# Nanobody variants against a copper-binding protein

The target was a copper-binding protein from Pseudomonadota: MTIRNNIILAGLAATCIYFSAATAHHSHGNYEMTEYTHLEGTVMELHWMNPHTWIYLEVQDGNEEAMVWALEGGSPGALLRGGWEPDTIEAGDEITVRCHRLKDDSNGCLLGFIALPGGEEKEFD

Starting nanobody, numbered sequentially along the chain: QLQLVESGGGLVQAGGSMRLSCAASRNVIIIYAGWHRQAPGKQRELVAKIYKESTNYADSVKGRFTISRDNTKNTVYLQMNSLKVEDTAVYYCAAVILGEPGLYWGQGTQVTVSS

Predicted complex (target, then binder):
């Protein structure tokens, strides 16, 4: 019987956390990164801005009142390298997205992929 | 930290009027705002919303309530007229703010309508 405890080193690792929190004030820590949420809706606004592009999407969820979602995307530079341009998505466009919703169930989502009608999904982070 | 702060609630007799205010704690760009309410033992419901010039209301308050905003004060208002006992609830403002994730909520203000 071999008992290898990992007794381990627990003590010193704890101190790294607050430095990471201070610098990574983060953009993505509030999102549920382990799964995708799927949304479909009408683009209200797109703001092509640093450090993140923002899309505001009106989503009709069945018979419930339509709600506005704040969709955080990648930086303009990253999106241009991925083949997006500021006018590729415009107000009034219908889109579908796969995104990581906020953990507190508020109407916010971190964009992973966007599809225009009839188009393939394309990465938007 | 950015906060939304409601004010203007209190006690009012049926048939009366009341105006709620919701102010952002710093200068921001509000994309969308709304008022929600939650009566005792009930689920929170949307009462009114405003986006640019467009406003929408729950059927139960149409013609009695008016949502408006003053962008120079980062404040959203709910004018409530012809109040009924069933309007008794905690009223919450909510807003989508440019460059901030998600929907921000205020702490709520109690409105009590007595017969």
């Amino acid at each position: 019987m071999t008992i290898r405890n990992n007794i381990i080193l627990a003590g010193l690792a704890a101190t790294c956390i607050y430095f990471s929190a201070a610098t990574a004030h983060h953009s993505h820590g509030n999102y549920e990164m382990t799964e995708y949420t799927h949304l479909e809706g009408t683009v209200m606004e797109l703001h092509w801005m640093n450090p993140h592009t923002w899309i505001y999407l009106e989503v009709q969820d069945g018979n419930e009142e339509a709600m506005v979602w704040a969709l955080e995307g990648g930086s303009p530079g990253a999106l241009l390298r991925g083949g997006w341009e500021p006018d590729t998505i415009e107000a009034g466009d219908e889109i579908t997205v796969r995104c990581h919703r906020l953990k507190d169930d508020s109407n916010g989502c971190l964009l992973g992929f966007i599809a225009l009608p009839g188009g393939e999904e394309k990465e938007f982070d | 930290q950015l906060q939304l702060v409601e004010s203007g609630g209190g006690l009012v007799q049926a048939g009366g009027s009341m105006r709620l205010s919701c102010a952002a704690s710093r200068n921001v760009i509000i994309i969308y705002a709304g008022w929600h309410r939650q009566a005792p033992g009930k689920q929170r419901e949307l009462v009114a919303k405003i986006y640019k010039e467009s406003t929408n209301y729950a059927d139960s308050v149409k013609g009695r309530f008016t949502i408006s905003r003053d962008n120079t004060k980062n404040t959203v208002y709910l004018q409530m007229n012809s109040l009924k006992v069933e309007d008794t609830a905690v009223y919450y403002c909510a807003a989508v703010i440019l460059g901030e994730p998600g929907l921000y909520w205020g702490q709520g203000t109690q409105v009590t309508v007595s017969s």

Every structure and every verdict on binding here was predicted, not measured.

## I31L/V96I

In the starting design, the first baseline, CDR1 residue I31 lay against target E45 and Y56, and CDR3 residue V96 against target Y56 and V68. The I31L/V96I mutant ranked worse. The pose shifted, and both new side chains kept only target Y56, suggesting that this strand surface was sensitive to shape as well as hydrophobicity.

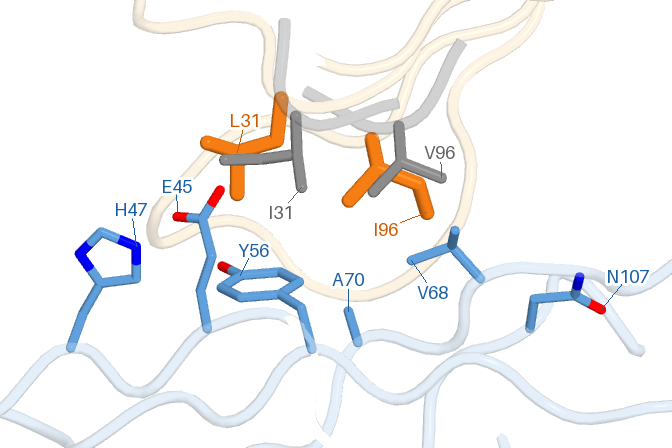
I31L/V96I near target E45, Y56 and V68, with old side chains gray, new ones orange and target residues blue. The close-ups each come from a single predicted structure, whose polar contacts are dashed; the text goes by what most predictions agree on, which may be fewer bonds.

## I29E/Y51F/L98K

Binder I29 had no steady partner, Y51 in CDR2 touched target M44 and hydrogen-bonded to E45, and L98 in CDR3 met target H47, M49 and Y56. Computed binding hardly changed, so the baseline stayed. F51 lost the hydrogen bond and K98 lost target Y56. New contacts in a shifted pose, including a hydrogen bond from binder H36 to target E65, may have compensated.

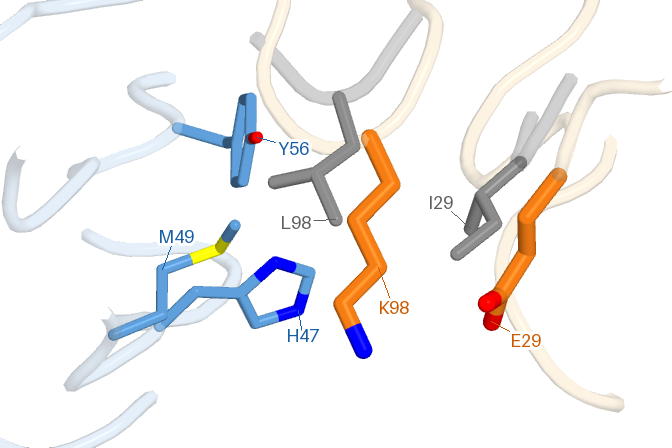
L98K and I29E with target H47, M49 and Y56, the old binder laid onto the new pose.

## I31T/Y32N

These swaps put small polar residues in CDR1, where I31 had contacted target E45 and Y56, and Y32 target V68. Computed binding fell sharply. No reliable pose emerged, but the loss of nonpolar surface was a plausible cause.

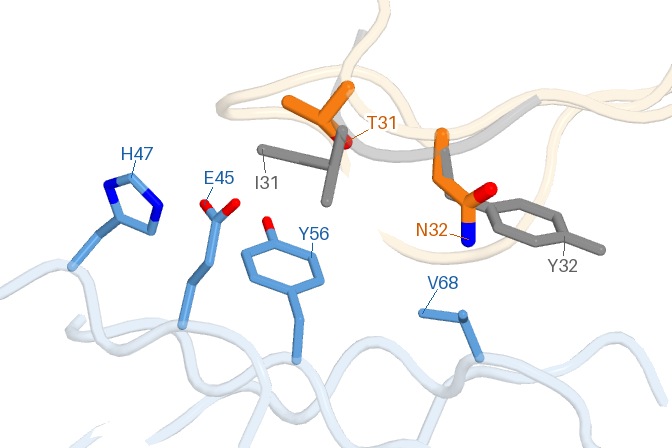
I31T/Y32N laid onto the baseline pose, near target E45, Y56 and V68.

## Y32R/V96F

Binder Y32 and V96 both rested on target V68, with V96 also reaching Y56. This mutant ranked far worse and could not be placed with confidence. Either charge or added bulk may have disturbed the packing around that target valine.

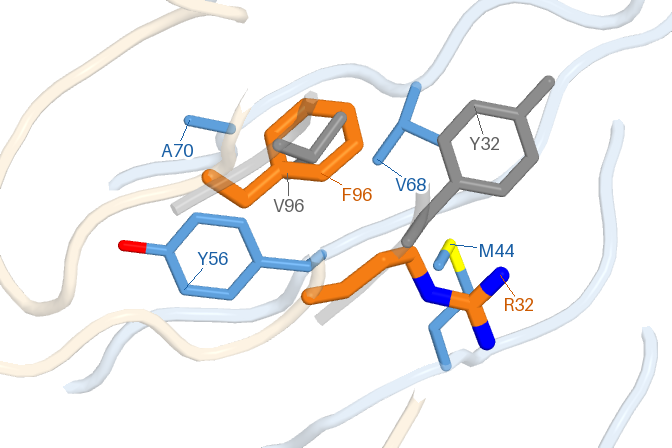
Y32R/V96F beside target Y56 and V68.

## I31P/G102E

Proline replaced I31, the partner of target E45 and Y56, and glutamate replaced G102 in CDR3, which skimmed target A70, L102 and S106 through G108. The modelled interaction became much weaker, and its geometry was uncertain. Proline may have distorted CDR1, or glutamate may have lacked room.

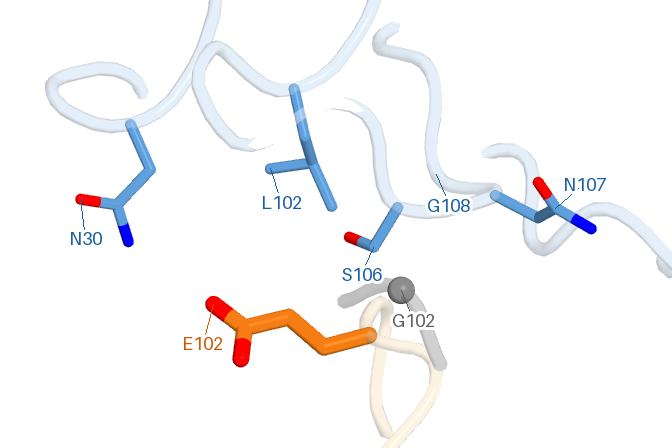
G102E laid onto the baseline pose, near target L102, S106 and N107.

## Y32V/K49I

Binder Y32 touched target V68, while K49 in CDR2 formed a salt bridge with target E65 and a hydrogen bond to the A66 backbone. Computed binding dropped steeply, leaving no dependable pose. Isoleucine could make neither polar contact and valine had less reach than tyrosine, so either swap could have contributed.

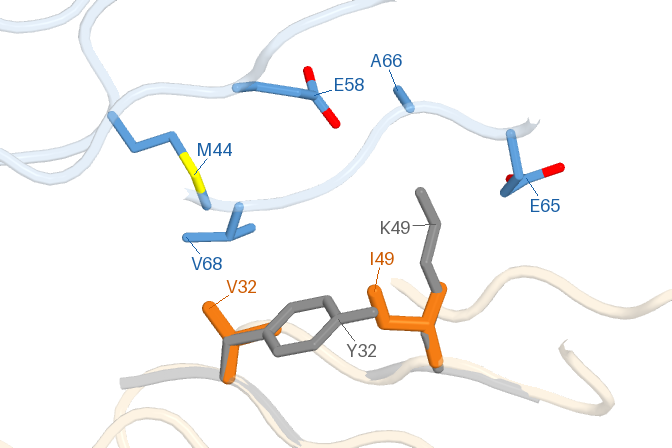
Y32V/K49I laid onto the baseline pose, near target E65, A66 and V68.

## G99W/E100V

In CDR3, the G99 backbone hydrogen-bonded to target Y56, and E100 grazed target W54 and A70. The pair of swaps ranked far worse. The model settled on no clear arrangement, perhaps because tryptophan did not fit the loop shape that glycine allowed.

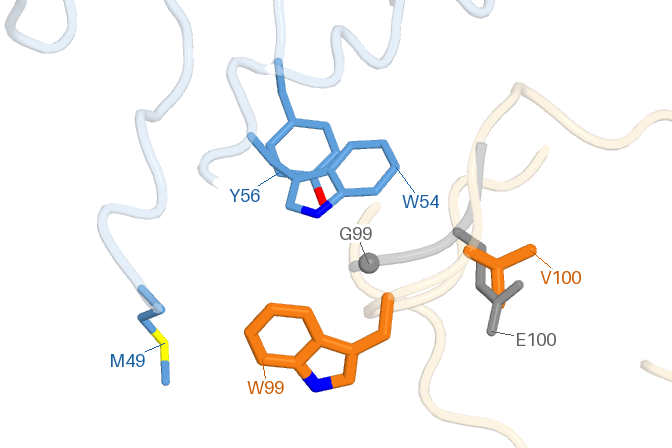
G99W/E100V beside target M49, W54 and Y56.

## I31W/Y32F/G102T

This mutant enlarged I31 over target E45 and Y56, removed the hydroxyl from Y32 at target V68, and gave G102 a side chain near target S106 and N107. A large fall in computed binding followed. Without a trustworthy pose, the contacts could not explain it.

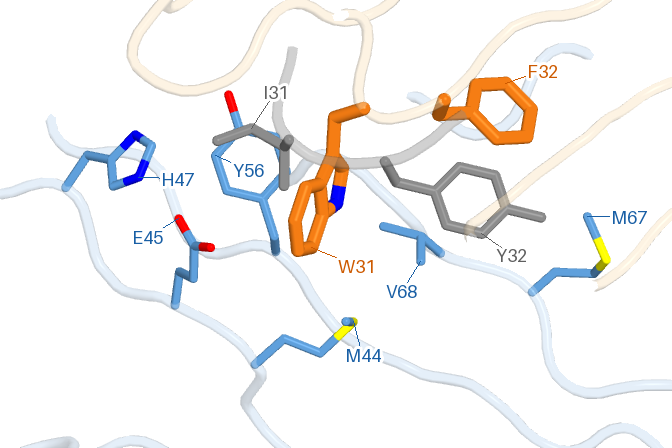
I31W and Y32F near target E45, Y56 and V68.

## I29V/N56E/L98P

Binder I29 made no lasting contact, N56 in CDR2 brushed target E65, and L98 sat against target H47, M49 and Y56. The mutant ranked worse, and its placement was unresolved. Proline may have bent CDR3 unfavorably, or the new glutamate may have repelled target E65.

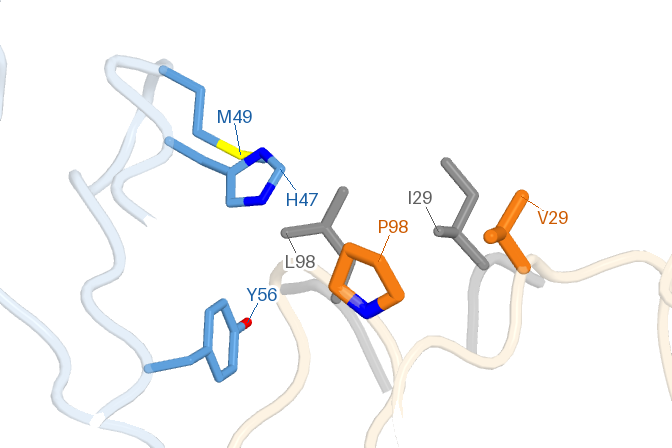
L98P and I29V laid onto the baseline pose, with target H47, M49 and Y56.

## K49R/Y51D/E100D

Before these swaps, K49 engaged target E65 and A66, Y51 met target M44 and E45, and E100 lightly touched target W54 and A70. The modelled interaction weakened greatly. No pose was convincing, though an aspartate facing target E45 offered one possible reason: like charges repel.

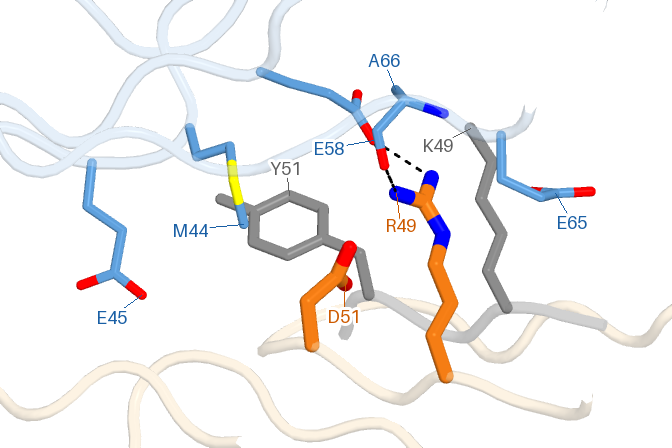
K49R and Y51D near target M44, E45 and E65.

## K52R/N56Y

In CDR2, K52 formed a salt bridge with target E45, and N56 just reached target E65. Computed binding went down. R52 kept the bridge and added packing, and the new tyrosine leaned on target E65, but binder P101 lost target L102. Local gains may have cost some CDR3 fit.

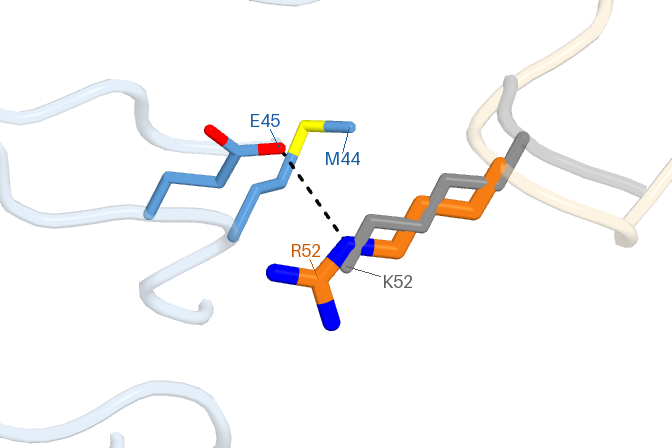
K52R beside target M44 and E45.

## I31N/N56R

Asparagine took the place of I31 against target E45 and Y56, and arginine that of N56 at the edge of target E65. The result ranked far worse and had no well-defined pose. As with I31T, polarity at position 31 was a suspect, though neither swap was tested alone.

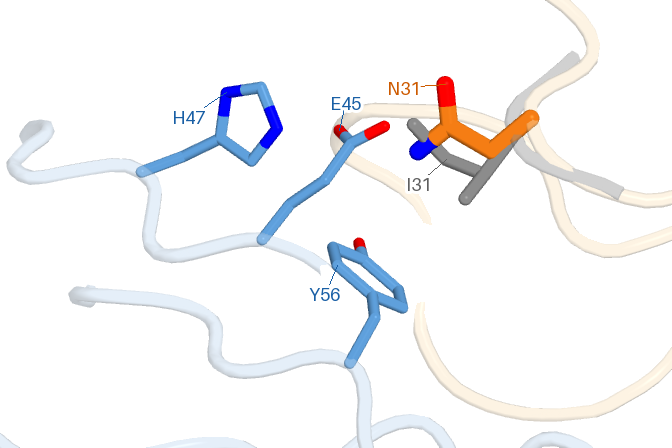
I31N laid onto the baseline pose, near target E45, H47 and Y56.

## I31W/Y51V/E100L

Binder I31 touched target E45 and Y56, Y51 touched target M44 and hydrogen-bonded to E45, and E100 skirted target W54 and A70. Computed binding went up, and this mutant became the baseline.

In a shifted pose, W31 covered target M44, E45 and Y56 and took over the hydrogen bond to E45, while V51 and L100 made only marginal contact. Binder W105 gained target M67, but L98 and G99 lost target Y56. The smaller residue at 51 may have made room for tryptophan, and removing the charge at 100 may also have helped.

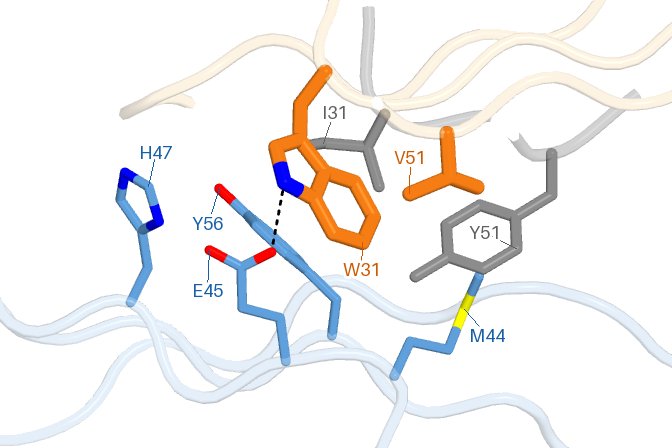
I31W and Y51V beside target M44, E45 and Y56.

## W31I/L103D

Isoleucine returned in place of W31, which had spanned target M44, E45 and Y56. Aspartate replaced L103 in CDR3, whose backbone had hydrogen-bonded to that of target S106. The modelled interaction grew stronger, and both swaps were carried forward.

The pose moved again, with I31 against target E45 and Y56, V51 reaching target V68, and D103 hydrogen-bonded to the target N107 backbone. Binder K52 lost its salt bridge. Aspartate plausibly suited the polar target loop, but its effect could not be separated from the reversion.

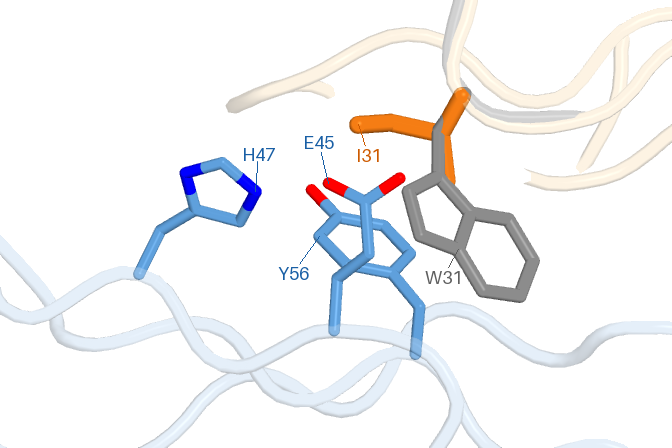
W31I near target E45, H47 and Y56, the old binder laid onto the new pose.

## V51I/D103R/Y104F

In the new baseline, V51 contacted target M44 and V68, D103 bonded to target N107, and Y104 rested on target H26. The mutant ranked about the same and was not kept. I51 retained both partners and F104 had no steady one. In a shifted pose, R103 hydrogen-bonded to the backbones of target V68 and S106, perhaps offsetting the losses.

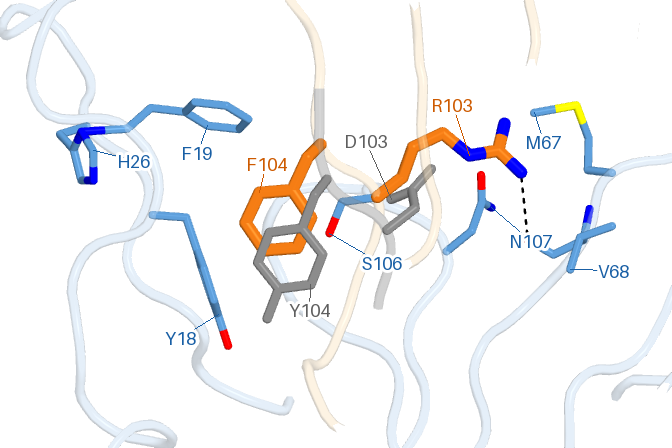
D103R and Y104F with target H26, V68, S106 and N107.

## I97L/L98F/D103E

Along CDR3, I97 grazed target Y56, L98 lay against target H47, M49 and Y56, and D103 bonded to the target N107 backbone. Computed binding declined. E103 preserved that bond, but the pose shifted, F98 lacked the contact with target Y56, and binder P101 lost target W54. The larger side chains may have unseated the loop.

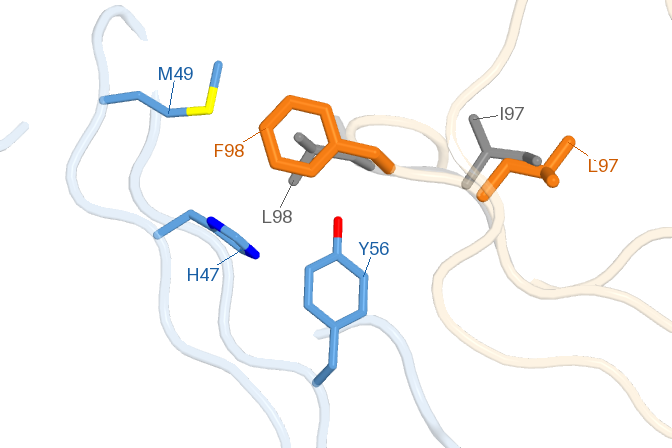
I97L and L98F beside target H47, M49 and Y56.

## V51H/K52R

Binder V51 sat on target M44 and V68, and K52 touched target E45 without a salt bridge. This mutant ranked better and became the baseline.

H51 met target M44 and hydrogen-bonded to E45, while R52 formed a salt bridge with the same glutamate. As the pose adjusted, V96 regained target V68 and D103 engaged target N107 more fully. Pairing a hydrogen-bond donor with a positive charge probably suited the E45 carboxylate. K52R had ranked worse alongside N56Y, so arginine was no guarantee by itself.

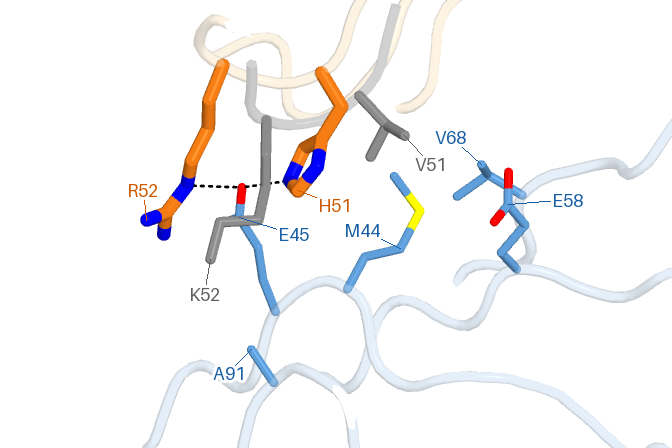
V51H/K52R near target M44, E45 and V68.

## H51F/L98K

Phenylalanine replaced H51, the partner of target M44 and E45, and lysine replaced L98 at target H47, M49 and Y56. The modelled interaction got weaker. F51 packed without a hydrogen bond, K98 kept only target H47, and binder I31 lost target E45. The same two residues had been tolerated alongside I29E, so their cost apparently depended on whether other contacts compensated.

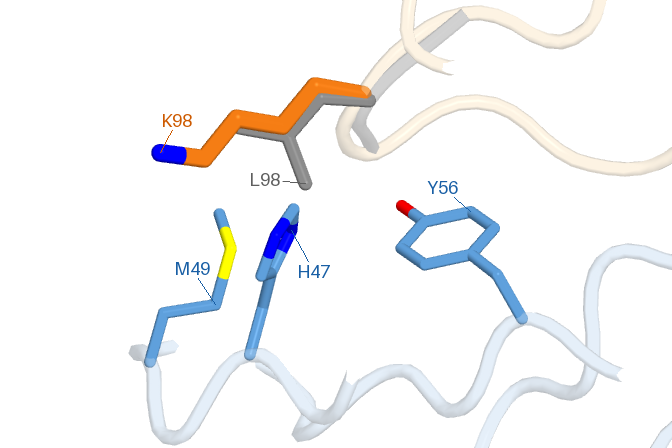
L98K beside target H47, M49 and Y56.

## I31Y/D103S

Binder I31 now touched target E45, H47 and Y56, and D103 hydrogen-bonded to both the backbone and side chain of target N107. Computed binding went down by a wide margin. The new tyrosine hydrogen-bonded to target E45 while binder H51 lost that bond, and S103 scarcely reached the target loop. Competition for the glutamate and loss of the loop anchor were both plausible causes.

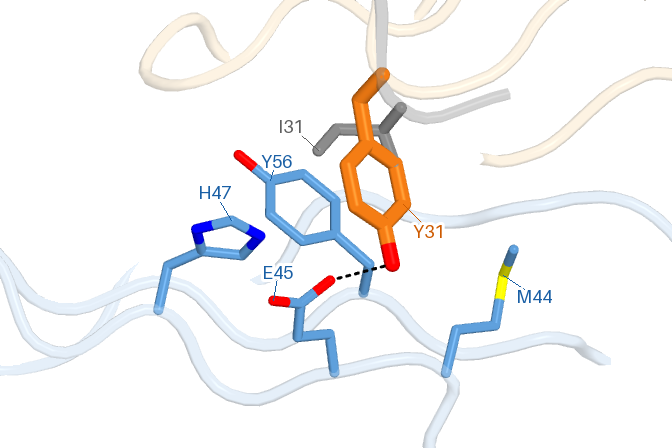
I31Y near target M44, E45, H47 and Y56.

## Y51H/K52R/E100L/L103D

The best design was the V51H/K52R mutant, which carried these four swaps relative to the start and ranked far better than it: QLQLVESGGGLVQAGGSMRLSCAASRNVIIIYAGWHRQAPGKQRELVAKIHRESTNYADSVKGRFTISRDNTKNTVYLQMNSLKVEDTAVYYCAAVILGLPGDYWGQGTQVTVSS

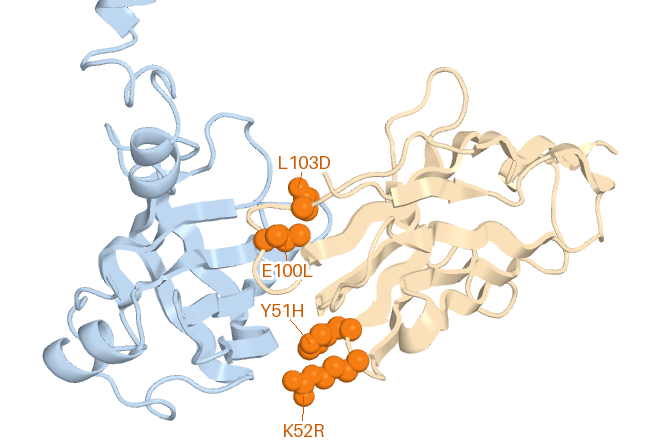
The final complex, with the target pale blue, the binder pale orange and side chains that differ from the start as orange spheres.

The predictions favored mostly nonpolar packing at the center: I31 against target E45, H47 and Y56, Y32 and V96 on target V68, and L98 across target H47, M49 and Y56. Further along CDR3, the G99 backbone bonded to target Y56, and P101 rested on target W54 and L102.

Around that center, they favored polar partners: H51 and R52 for target E45, D103 for target N107, and K49 for a target glutamate, E58 in the final model. L100 was retained without a demonstrated role.

Mutants with small polar residues or proline at 31, any tested replacement of Y32 or K49, acid at 51, or added bulk at 96, 99 or 102 ranked worse, and aromatics at 31 were unreliable. Because every mutant combined swaps, these predicted cautions applied to combinations more firmly than to any single residue.